# A three-helix minibinder against polysaccharide deacetylase

The starting design was a 78-residue minibinder whose three helices all met the target, a polysaccharide deacetylase. Nothing was measured experimentally; the structures and binding effects are computational predictions.

Target sequence, possibly a single domain of the enzyme: MAEGYVQHQKKQADKIIRITERLYMERGMEGFTIGDIADGAEITRATVYNYFSCKEDILWAIFFGKMDGLLLRLNEKFKDANTTFERLRAYAEANYEYYNEDPTFAIFFDLFHTIFATANAKPEDFWDNPYNTSNWRPGKTIRMFTEHFHDGSVKADLDPDSTVVSYYYAFLGTVSFTFKNKDELSKFYGLDYLKVARTQIEWILQSIKA

Starting binder sequence: MMERIYEAVYESQSAEPREELERLLRELREHRREVSATVDDWFDGRSDISLEEALKYMQVKFSLALAIKLVERKLAAQ

Predicted structure:
């Protein structure tokens, strides 16, 4: 019985999430209502409310679901990364693979930062968010690299925290911005956005490497 | 045990007493803490469970999130 409830609950929640993601990508945050979600999922508004309290809750669920996908891929890549530099490169490669599978991640990662900045969010809204199934936090990502940072694979004069934070935010910034401008990059320069982002990150990685 | 908790959250047609909803919420939150710790242990390399098992724990955490939100809404409506 509990397995049946969990499976049904998950199936319904996943349907609501998928419809909401589509509506958000087509119309933006202000372009759809709970009613539109209900219509798209062929259920009632009351049924949607059985799963989610508001549109924002669904967007959090979308974001953290995508983060889970990235983190699982990163965990796999880290199995073969034995140095700080190898972990920094593995991070980039996991992200490139994930963005090729789900380019909308760039949009939802940027949305997360926008909501956080405009909602004046408290750390507990982020850390204790119930949809954060992998327990992801930016600080956890930072510590992946700063722990044992100086192992001979990176330049000896680099500060671990500033280097890793700079790398993380450079990655976020270049992927988000190149994705937002992907049509311009293709139209005017004949370049794939992820290749542009990759080139920039490679310059940074070479500057970090011992 | 989780079957009983999910039944109380999702199948009841009548308003639950406030004390019972508060008890359910405490039980759901305690289970969430346990599942979250298991997920942390797996990602941090402190656990020998398989990828398949770790994915099940993450799915359970998601289901707990939904159940907790529903109980919180029921409490707020009182």
């Amino acid at each position: 019985m509990a397995e049946g409830y969990v499976q049904h609950q998950k199936k319904q929640a996943d349907k609501i999430i998928r419809i909401t993601e589509r509506l958000y990508m087509e119309r933006g945050m202000e372009g759809f209502t709970i009613g539109d979600i209900a219509d798209g999922a062929e259920i009632t508004r009351a049924t949607v409310y059985n799963y989610f309290s508001c549109k924002e809750d669904i967007l959090w669920a979308i974001f953290f679901g995508k983060m889970d996908g990235l983190l699982l891929r990163l965990n796999e890549k880290f199995k073969d990364a034995n140095t700080t530099f190898e972990r920094l490169r593995a991070y980039a490669e996991a992200n490139y693979e994930y963005y090729n599978e789900d380019p909308t991640f760039a949009i939802f990662f940027d949305l997360f930062h926008t909501i956080f900045a405009t909602a004046n969010a408290k750390p507990e809204d982020f850390w204790d968010n119930p949809y954060n199934t992998s327990n992801w936090r930016p600080g956890k990502t930072i510590r992946m690299f700063t722990e044992h940072f100086h192992d001979g694979s990176v330049k000896a004069d680099l500060d671990p925290d500033s280097t890793v934070v700079s790398y993380y935010y450079a990655f976020l910034g270049t992927v988000s911005f190149t994705f937002k401008n992907k049509d311009e990059l293709s139209k005017f320069y004949g370049l794939d956005y992820l290749k542009v982002a990759r080139t920039q990150i490679e310059w940074i990685l070479q500057s970090i490497k011992a | 045990m989780m079957e009983r908790i999910y039944e109380a959250v999702y199948e009841s047609q009548s308003a639950e007493p406030r004390e019972e909803l508060e008890r359910l919420l405490r039980e759901l939150r305690e289970h969430r803490r346990e599942v979250s710790a298991t997920v942390d242990d797996w990602f941090d390399g402190r656990s020998d469970i398989s990828l398949e098992e770790a994915l099940k724990y993450m799915q359970v955490k998601f289901s707990l999130a939904l159940a907790i939100k529903l109980v919180e809404r029921k409490l707020a409506a009182q």

Binder helix 1 lay against the target's N-terminal helix, with Y6 on target Y5 and V6, and Y10 hydrogen-bonded to target Q9. Helix 2 set W42 and F43 against target L72 and N75, while S36 and D40 hydrogen-bonded to target N135. Helix 3 followed the target loop from P130 to N135, where binder K61 formed further hydrogen bonds. Farther along, binder K69 made a salt bridge with target D57.

## 1. Q59V

The Q59V substitution was predicted to boost affinity for the target. Both glutamine and valine rested against target K10 from helix 3, so the differences lay elsewhere. Binder F62 gained contact with target Q9, K10 and P130 while leaving T133, and binder E3 and A65 lost touch with target A2 and Y131, respectively. The compact, nonpolar valine may have suited the lysine's hydrocarbon stem and let the helix settle differently. This variant became the current lead.

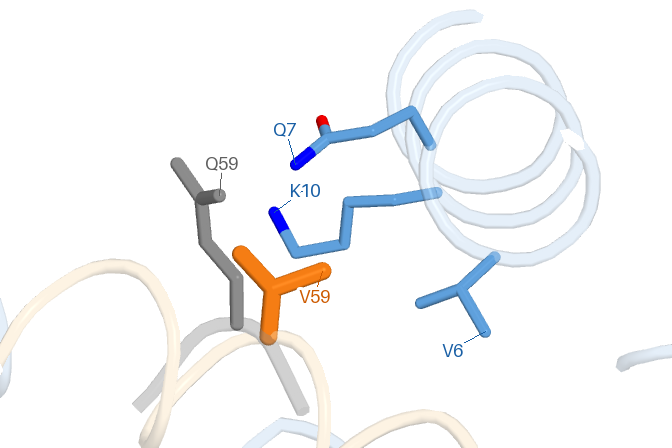
Q59V beside target V6, Q7 and K10, with the old side chain in gray, the new one in orange and target residues in blue. Each close-up shows one of several predicted models, with close polar atoms joined by dashes; only those that persist from model to model count as bonds in the text.

## 2. V39I

Under V39I, the modelled interface became neither appreciably stronger nor weaker. Isoleucine sat against target S134 from helix 2 just as valine had, apparently finding room for its extra carbon but no new partner. The current lead was kept.

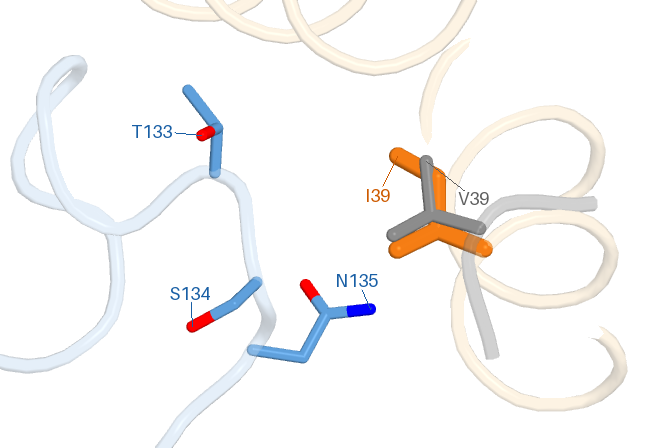
V39I beside target T133, S134 and N135.

## 3. D40Q

The computed verdict on the D40Q variant was detrimental. Aspartate on helix 2 had lain against target N135 and hydrogen-bonded to it, whereas glutamine only grazed target N135 and K140. Although glutamine can form hydrogen bonds, its greater length and missing charge probably suited this site less well. Renewed contact between binder E3 and target A2 did not compensate, and D40 stayed.

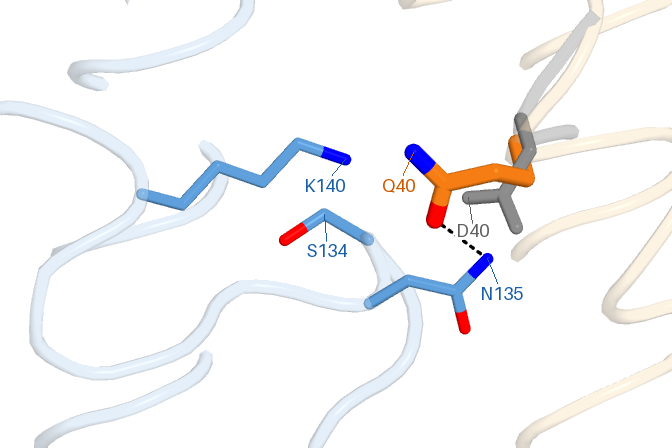
D40Q with target S134, N135 and K140.

## 4. Y6L, Y10A, F43L and L66F

With Y6L, Y10A, F43L and L66F installed, the design was predicted to be a far inferior binder. On helix 1, L6 exchanged target Y5 for A2 and E3, and A10 lost the tyrosine's contact with target Y5 and its hydrogen bond to Q9. Binder L43 kept target S134 but no longer reached L71, L72 or N75, while binder F66 kept the leucine's partners.

New salt bridges from binder D40 and D44 to target R137 and K140 did not rescue the variant. The loss of aromatic surface was a plausible cause, though no single substitution could be blamed.

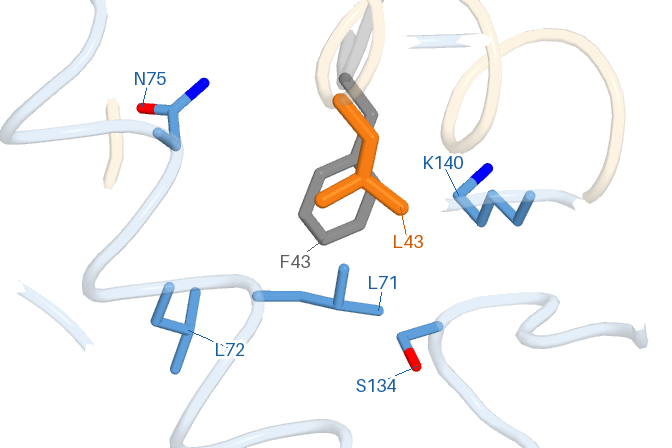
F43L among target L71, L72, N75, S134 and K140.

## 5. L51R, K56R, K69T and R73D

Modelling suggested that, upon L51R, K56R, K69T and R73D, the binder lost much of its affinity. It could no longer be placed reliably on the target, so only the old helix 3 contacts offered clues. Binder L51 and K56 had merely brushed target L72 and E3, while K69 had leaned on target P130 and R73 had hydrogen-bonded to the backbone of target Y49. Aspartate cannot replace arginine as a hydrogen-bond donor, which may have contributed.

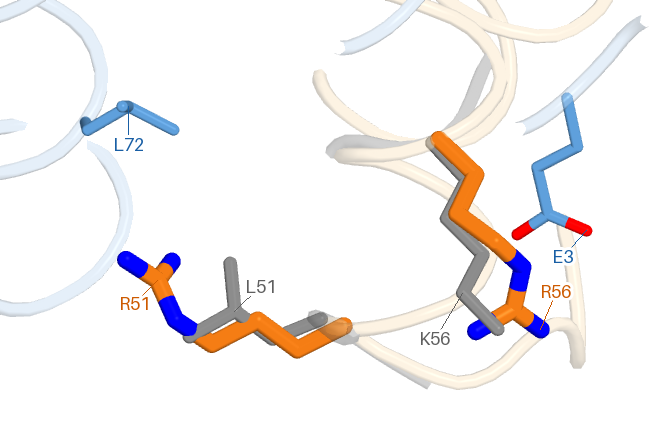
L51R and K56R near target E3 and L72, with the variant laid onto the earlier design's pose.

## 6. K69M

In this binder, K69M sharply reduced predicted binding. Lysine had touched target P130 in the current lead, and with methionine no dependable bound arrangement emerged. That contact alone did not explain so large an effect. Since methionine is similar in length but neutral, the positive charge may have mattered, as the starting design's salt bridge to target D57 also suggested.

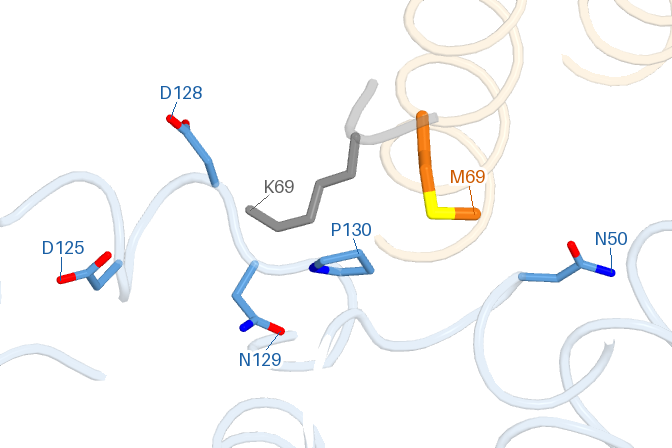
K69M with target N50, D125, D128, N129 and P130.

## 7. F43Y

The F43Y substitution compromised the computed affinity for the target. Tyrosine retained target L71 and S134 but lost L72 and N75, and binder M58 parted from target D68 and S134. The added hydroxyl was probably hard to accommodate in this partly hydrophobic site, displacing the ring and disturbing nearby packing. Phenylalanine was retained.

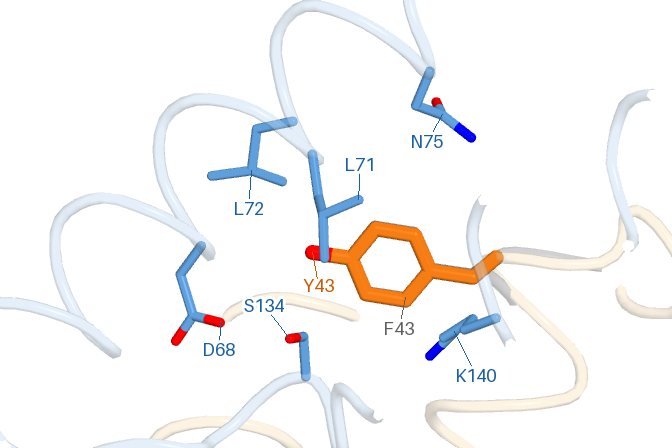
F43Y among target D68, L71, L72, N75, S134 and K140.

## 8. E22R, S36H, F43L and S63M

Under E22R, S36H, F43L and S63M, the predicted interface became far weaker, and the binder's position was left uncertain. Binder E22 had made no lasting contact, but S36 had hydrogen-bonded through its backbone to target N135, and S63 had touched target V6 and hydrogen-bonded to Q9. Enlarging both serines may have crowded the interface, while the ring bridging target L72 and S134 was also removed. These effects could not be separated.

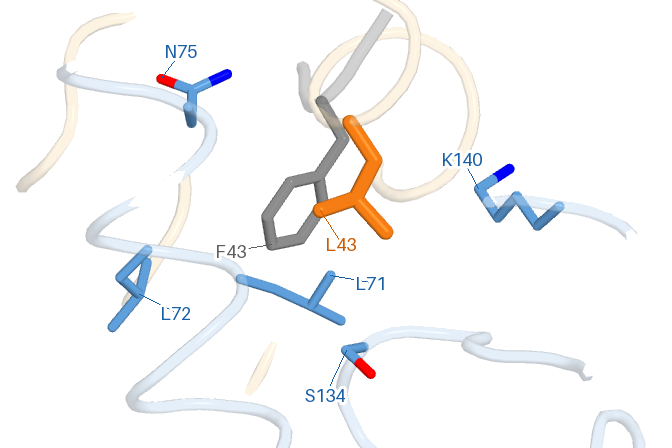
F43L with target L71, L72, N75, S134 and K140.

## 9. Y10L, V39Q, V59D and K61N

The variant bearing Y10L, V39Q, V59D and K61N was predicted to be strongly detrimental to binding. Binder L10 lost the tyrosine's hold on target Y5 and Q9. K61 had hydrogen-bonded to target N135 and the backbone of N132; the shorter N61 bonded instead to the backbone of target T133, as did binder Q39. Binder S36 also lost its backbone bond to target N135.

Binder D59 still touched target K10 but formed no salt bridge with it. The new polar contacts apparently could not replace the old ones, though each substitution's share remained unknown.

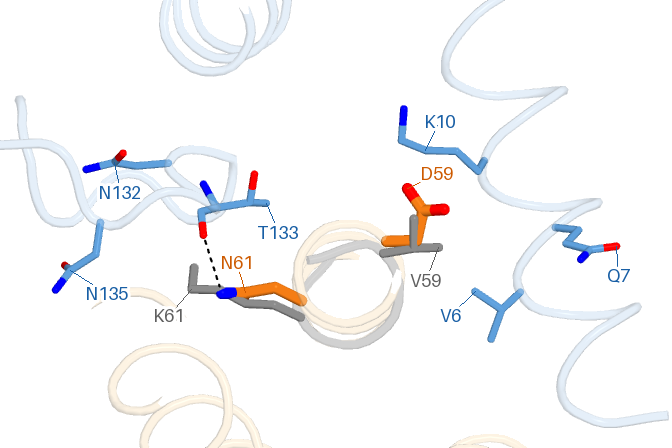
K61N and V59D with target V6, Q7, K10, N132, T133 and N135.

## 10. D40Y

With D40Y installed, the design was expected to be an inferior binder. Tyrosine lay against target K140 and gave up the aspartate's hydrogen bond to target N135, and binder K61 lost its own bond to that residue. Together with D40Q, this suggested that a short carboxylate supported the polar network here better than a longer, neutral side chain.

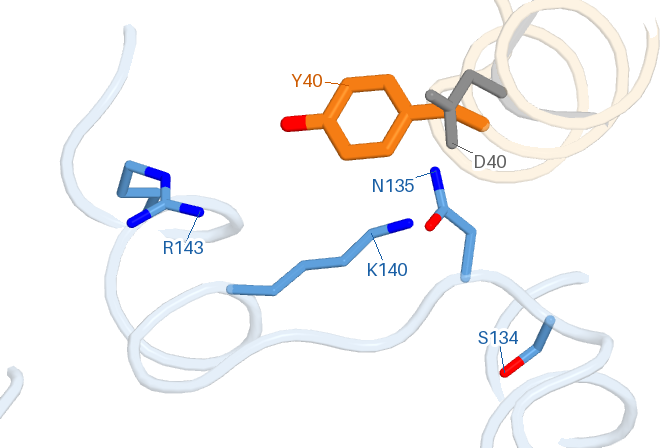
D40Y beside target S134, N135, K140 and R143.

## 11. F43L

Modelling suggested that, upon F43L alone, the binder lost affinity. Leucine kept target S134 and gained a backbone hydrogen bond to target N75, but the ring's packing against target L71, L72 and N75 disappeared. As tyrosine had also fared worse, the site seemed to need both the reach of a ring and a nonpolar tip. This substitution probably contributed to the larger losses in variants 4 and 8.

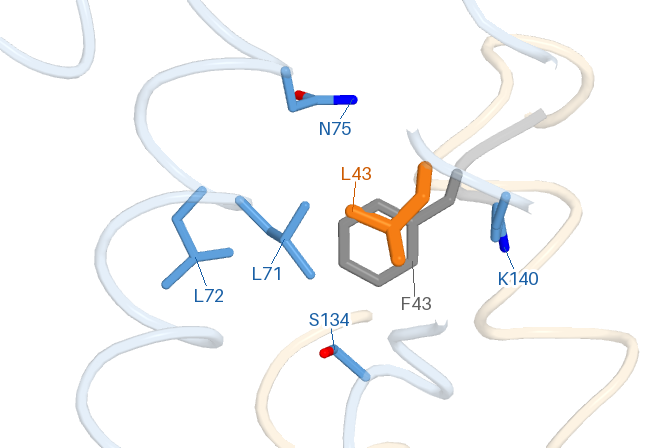
The single substitution F43L beside target L71, L72, N75, S134 and K140.

## 12. P17D, A54L, M58G and K61L

In this binder, P17D, A54L, M58G and K61L greatly reduced modelled binding, leaving no trustworthy picture of the complex. Binder P17 and A54 had lacked regular contact with the target. M58, however, had covered target D68, T133 and S134, which glycine has no side chain to reach, and leucine could not supply the hydrogen bonds of binder K61. Either loss, or a loosening of helix 3 by glycine, could have contributed.

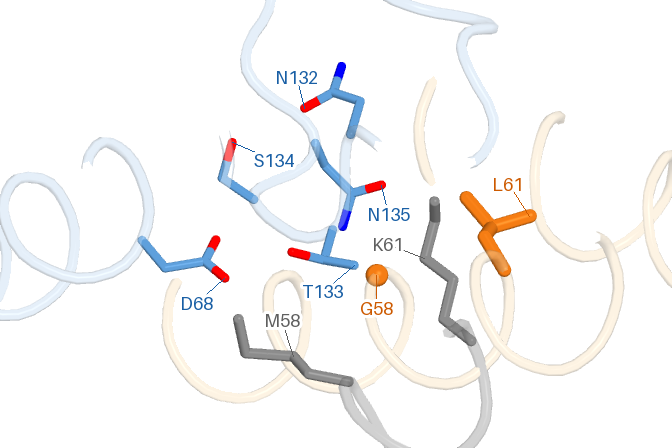
K61L and M58G with target D68, N132, T133, S134 and N135.

## 13. Q13R, V39I, F62L and L70E

Together, Q13R, V39I, F62L and L70E boosted predicted affinity for the target. On helix 1, R13 reached target Y5 where glutamine had had no stable partner; arginine's long chain and flat, charged tip generally suit an aromatic ring. Binder V9 also met target Y5, which binder Y6 released, and Y10 gained target M1 while losing its hydrogen bond to Q9.

Other contacts receded. Binder F62 had touched target Q9, K10, A13, P130 and Y131, but leucine kept only Y131. Binder K69 left target P130, and E70 lost the leucine's faint contact with target N50. I39 remained on target S134.

The rearrangement along helix 1 may have outweighed these losses. V39I had been neutral alone, and none of the other substitutions was isolated. All four were carried forward in the current lead, alongside Q59V.

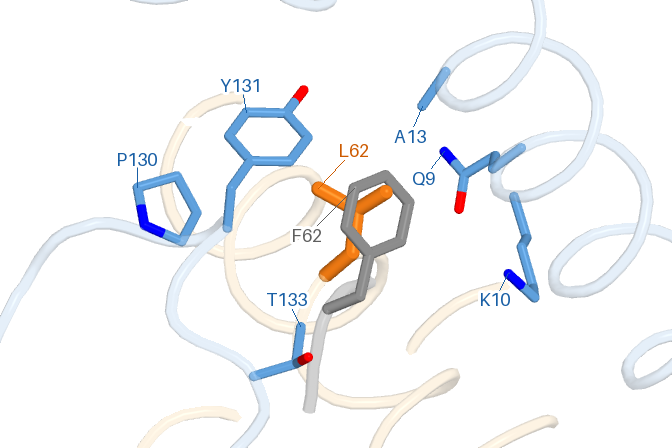
F62L among target Q9, K10, A13, P130, Y131 and T133.

## 14. A15V, D44E, L51V and L55Q

Under A15V, D44E, L51V and L55Q, the computed interface stayed about as strong as before. Binder V15, in a loop, had no lasting contact, while E44 and V51 only skimmed target K140 and L72. Q55 lay against target L72 as leucine had, perhaps through its methylene groups. Small shifts elsewhere seemed to balance, with binder L62 gaining target P130 as binder F43 and V60 lost target L72 and V6. The substitutions were not adopted.

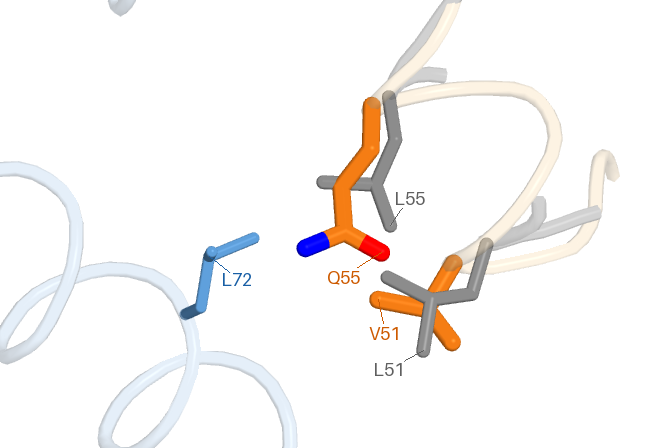
L55Q and L51V beside target L72.

## 15. Y10F, R13K, L51E and L66F

For the Y10F, R13K, L51E and L66F variant, the predicted verdict was severely detrimental. The binder shifted on the target. Its Y10 had touched target M1, A2 and Y5, and R13 had shared Y5, but neither replacement held a stable contact, nor did E51. Binder F66 left the leucine's partner, target Y51, for V6, Q9, P130 and Y131. The contacts did not reveal whether the seemingly conservative helix 1 substitutions allowed the shift or the larger ring on helix 3 drove it.

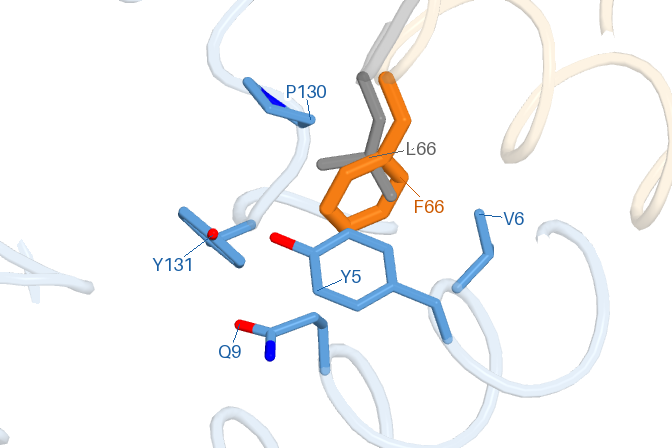
L66F with target Y5, V6, Q9, P130 and Y131, the old binder being laid onto the new pose.

## 16. W42V, M58Y, L62V and L66Y

With W42V, M58Y, L62V and L66Y installed, the design was modelled as a far poorer binder, with no well-defined placement on the target. Valines were probably too short to reproduce the contacts of binder W42 with target L72 and N75, or of L62 with target Y131. Tyrosines may have crowded the sites where M58 had met target D68, T133 and S134 and where L66 had met target Y51. The individual effects were unresolved, and the current lead stood.

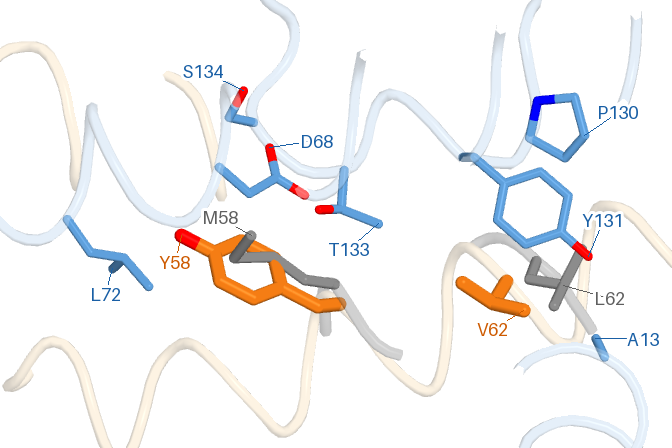
M58Y and L62V with target A13, D68, L72, P130, Y131, T133 and S134.

## The resulting design and the target's preferences

The best design was variant 13, carrying Q13R, V39I, Q59V, F62L and L70E. It was predicted to bind far better than the starting design, through a confidently modelled interface.

Final binder sequence: MMERIYEAVYESRSAEPREELERLLRELREHRREVSATIDDWFDGRSDISLEEALKYMVVKLSLALAIKEVERKLAAQ

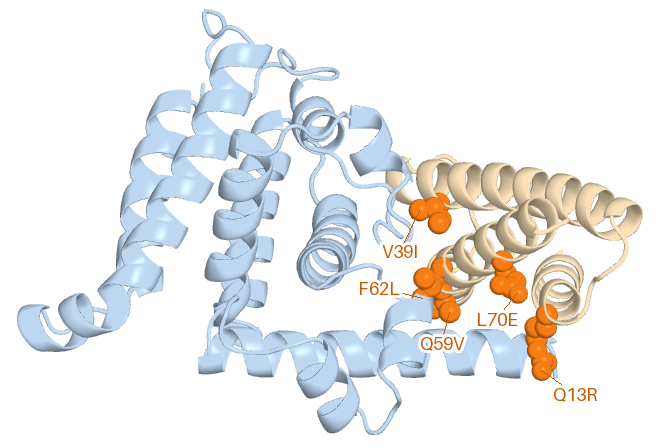
The whole final complex, with the target in pale blue, the binder in pale orange and side chains that differ from the start as orange spheres.

The predictions favored a binder that combined nonpolar packing with a polar grip on the target loop. Single substitutions gave the clearest guidance: phenylalanine at binder position 43 against target L71 and L72, aspartate at 40 against target N135, compact valine at 59 against target K10, and lysine at 69, although the final contacts did not explain its role. Position 39 accepted valine or isoleucine.

Combined substitutions gave more tentative support to binder Y6, Y10 and R13 along the target's N-terminal helix, bulky W42 beside target L72, and flexible M58 and hydrogen-bonding K61 at the loop. They likewise pointed to small serines at binder positions 36 and 63 and leucines at 62 and 66.

The predictions disfavored shrinking or hydroxylating binder F43, replacing D40 with a longer neutral residue, and removing the charge of K69. New salt bridges or hydrogen bonds elsewhere did not rescue variants that gave up the established aromatic contacts or the network around target N135.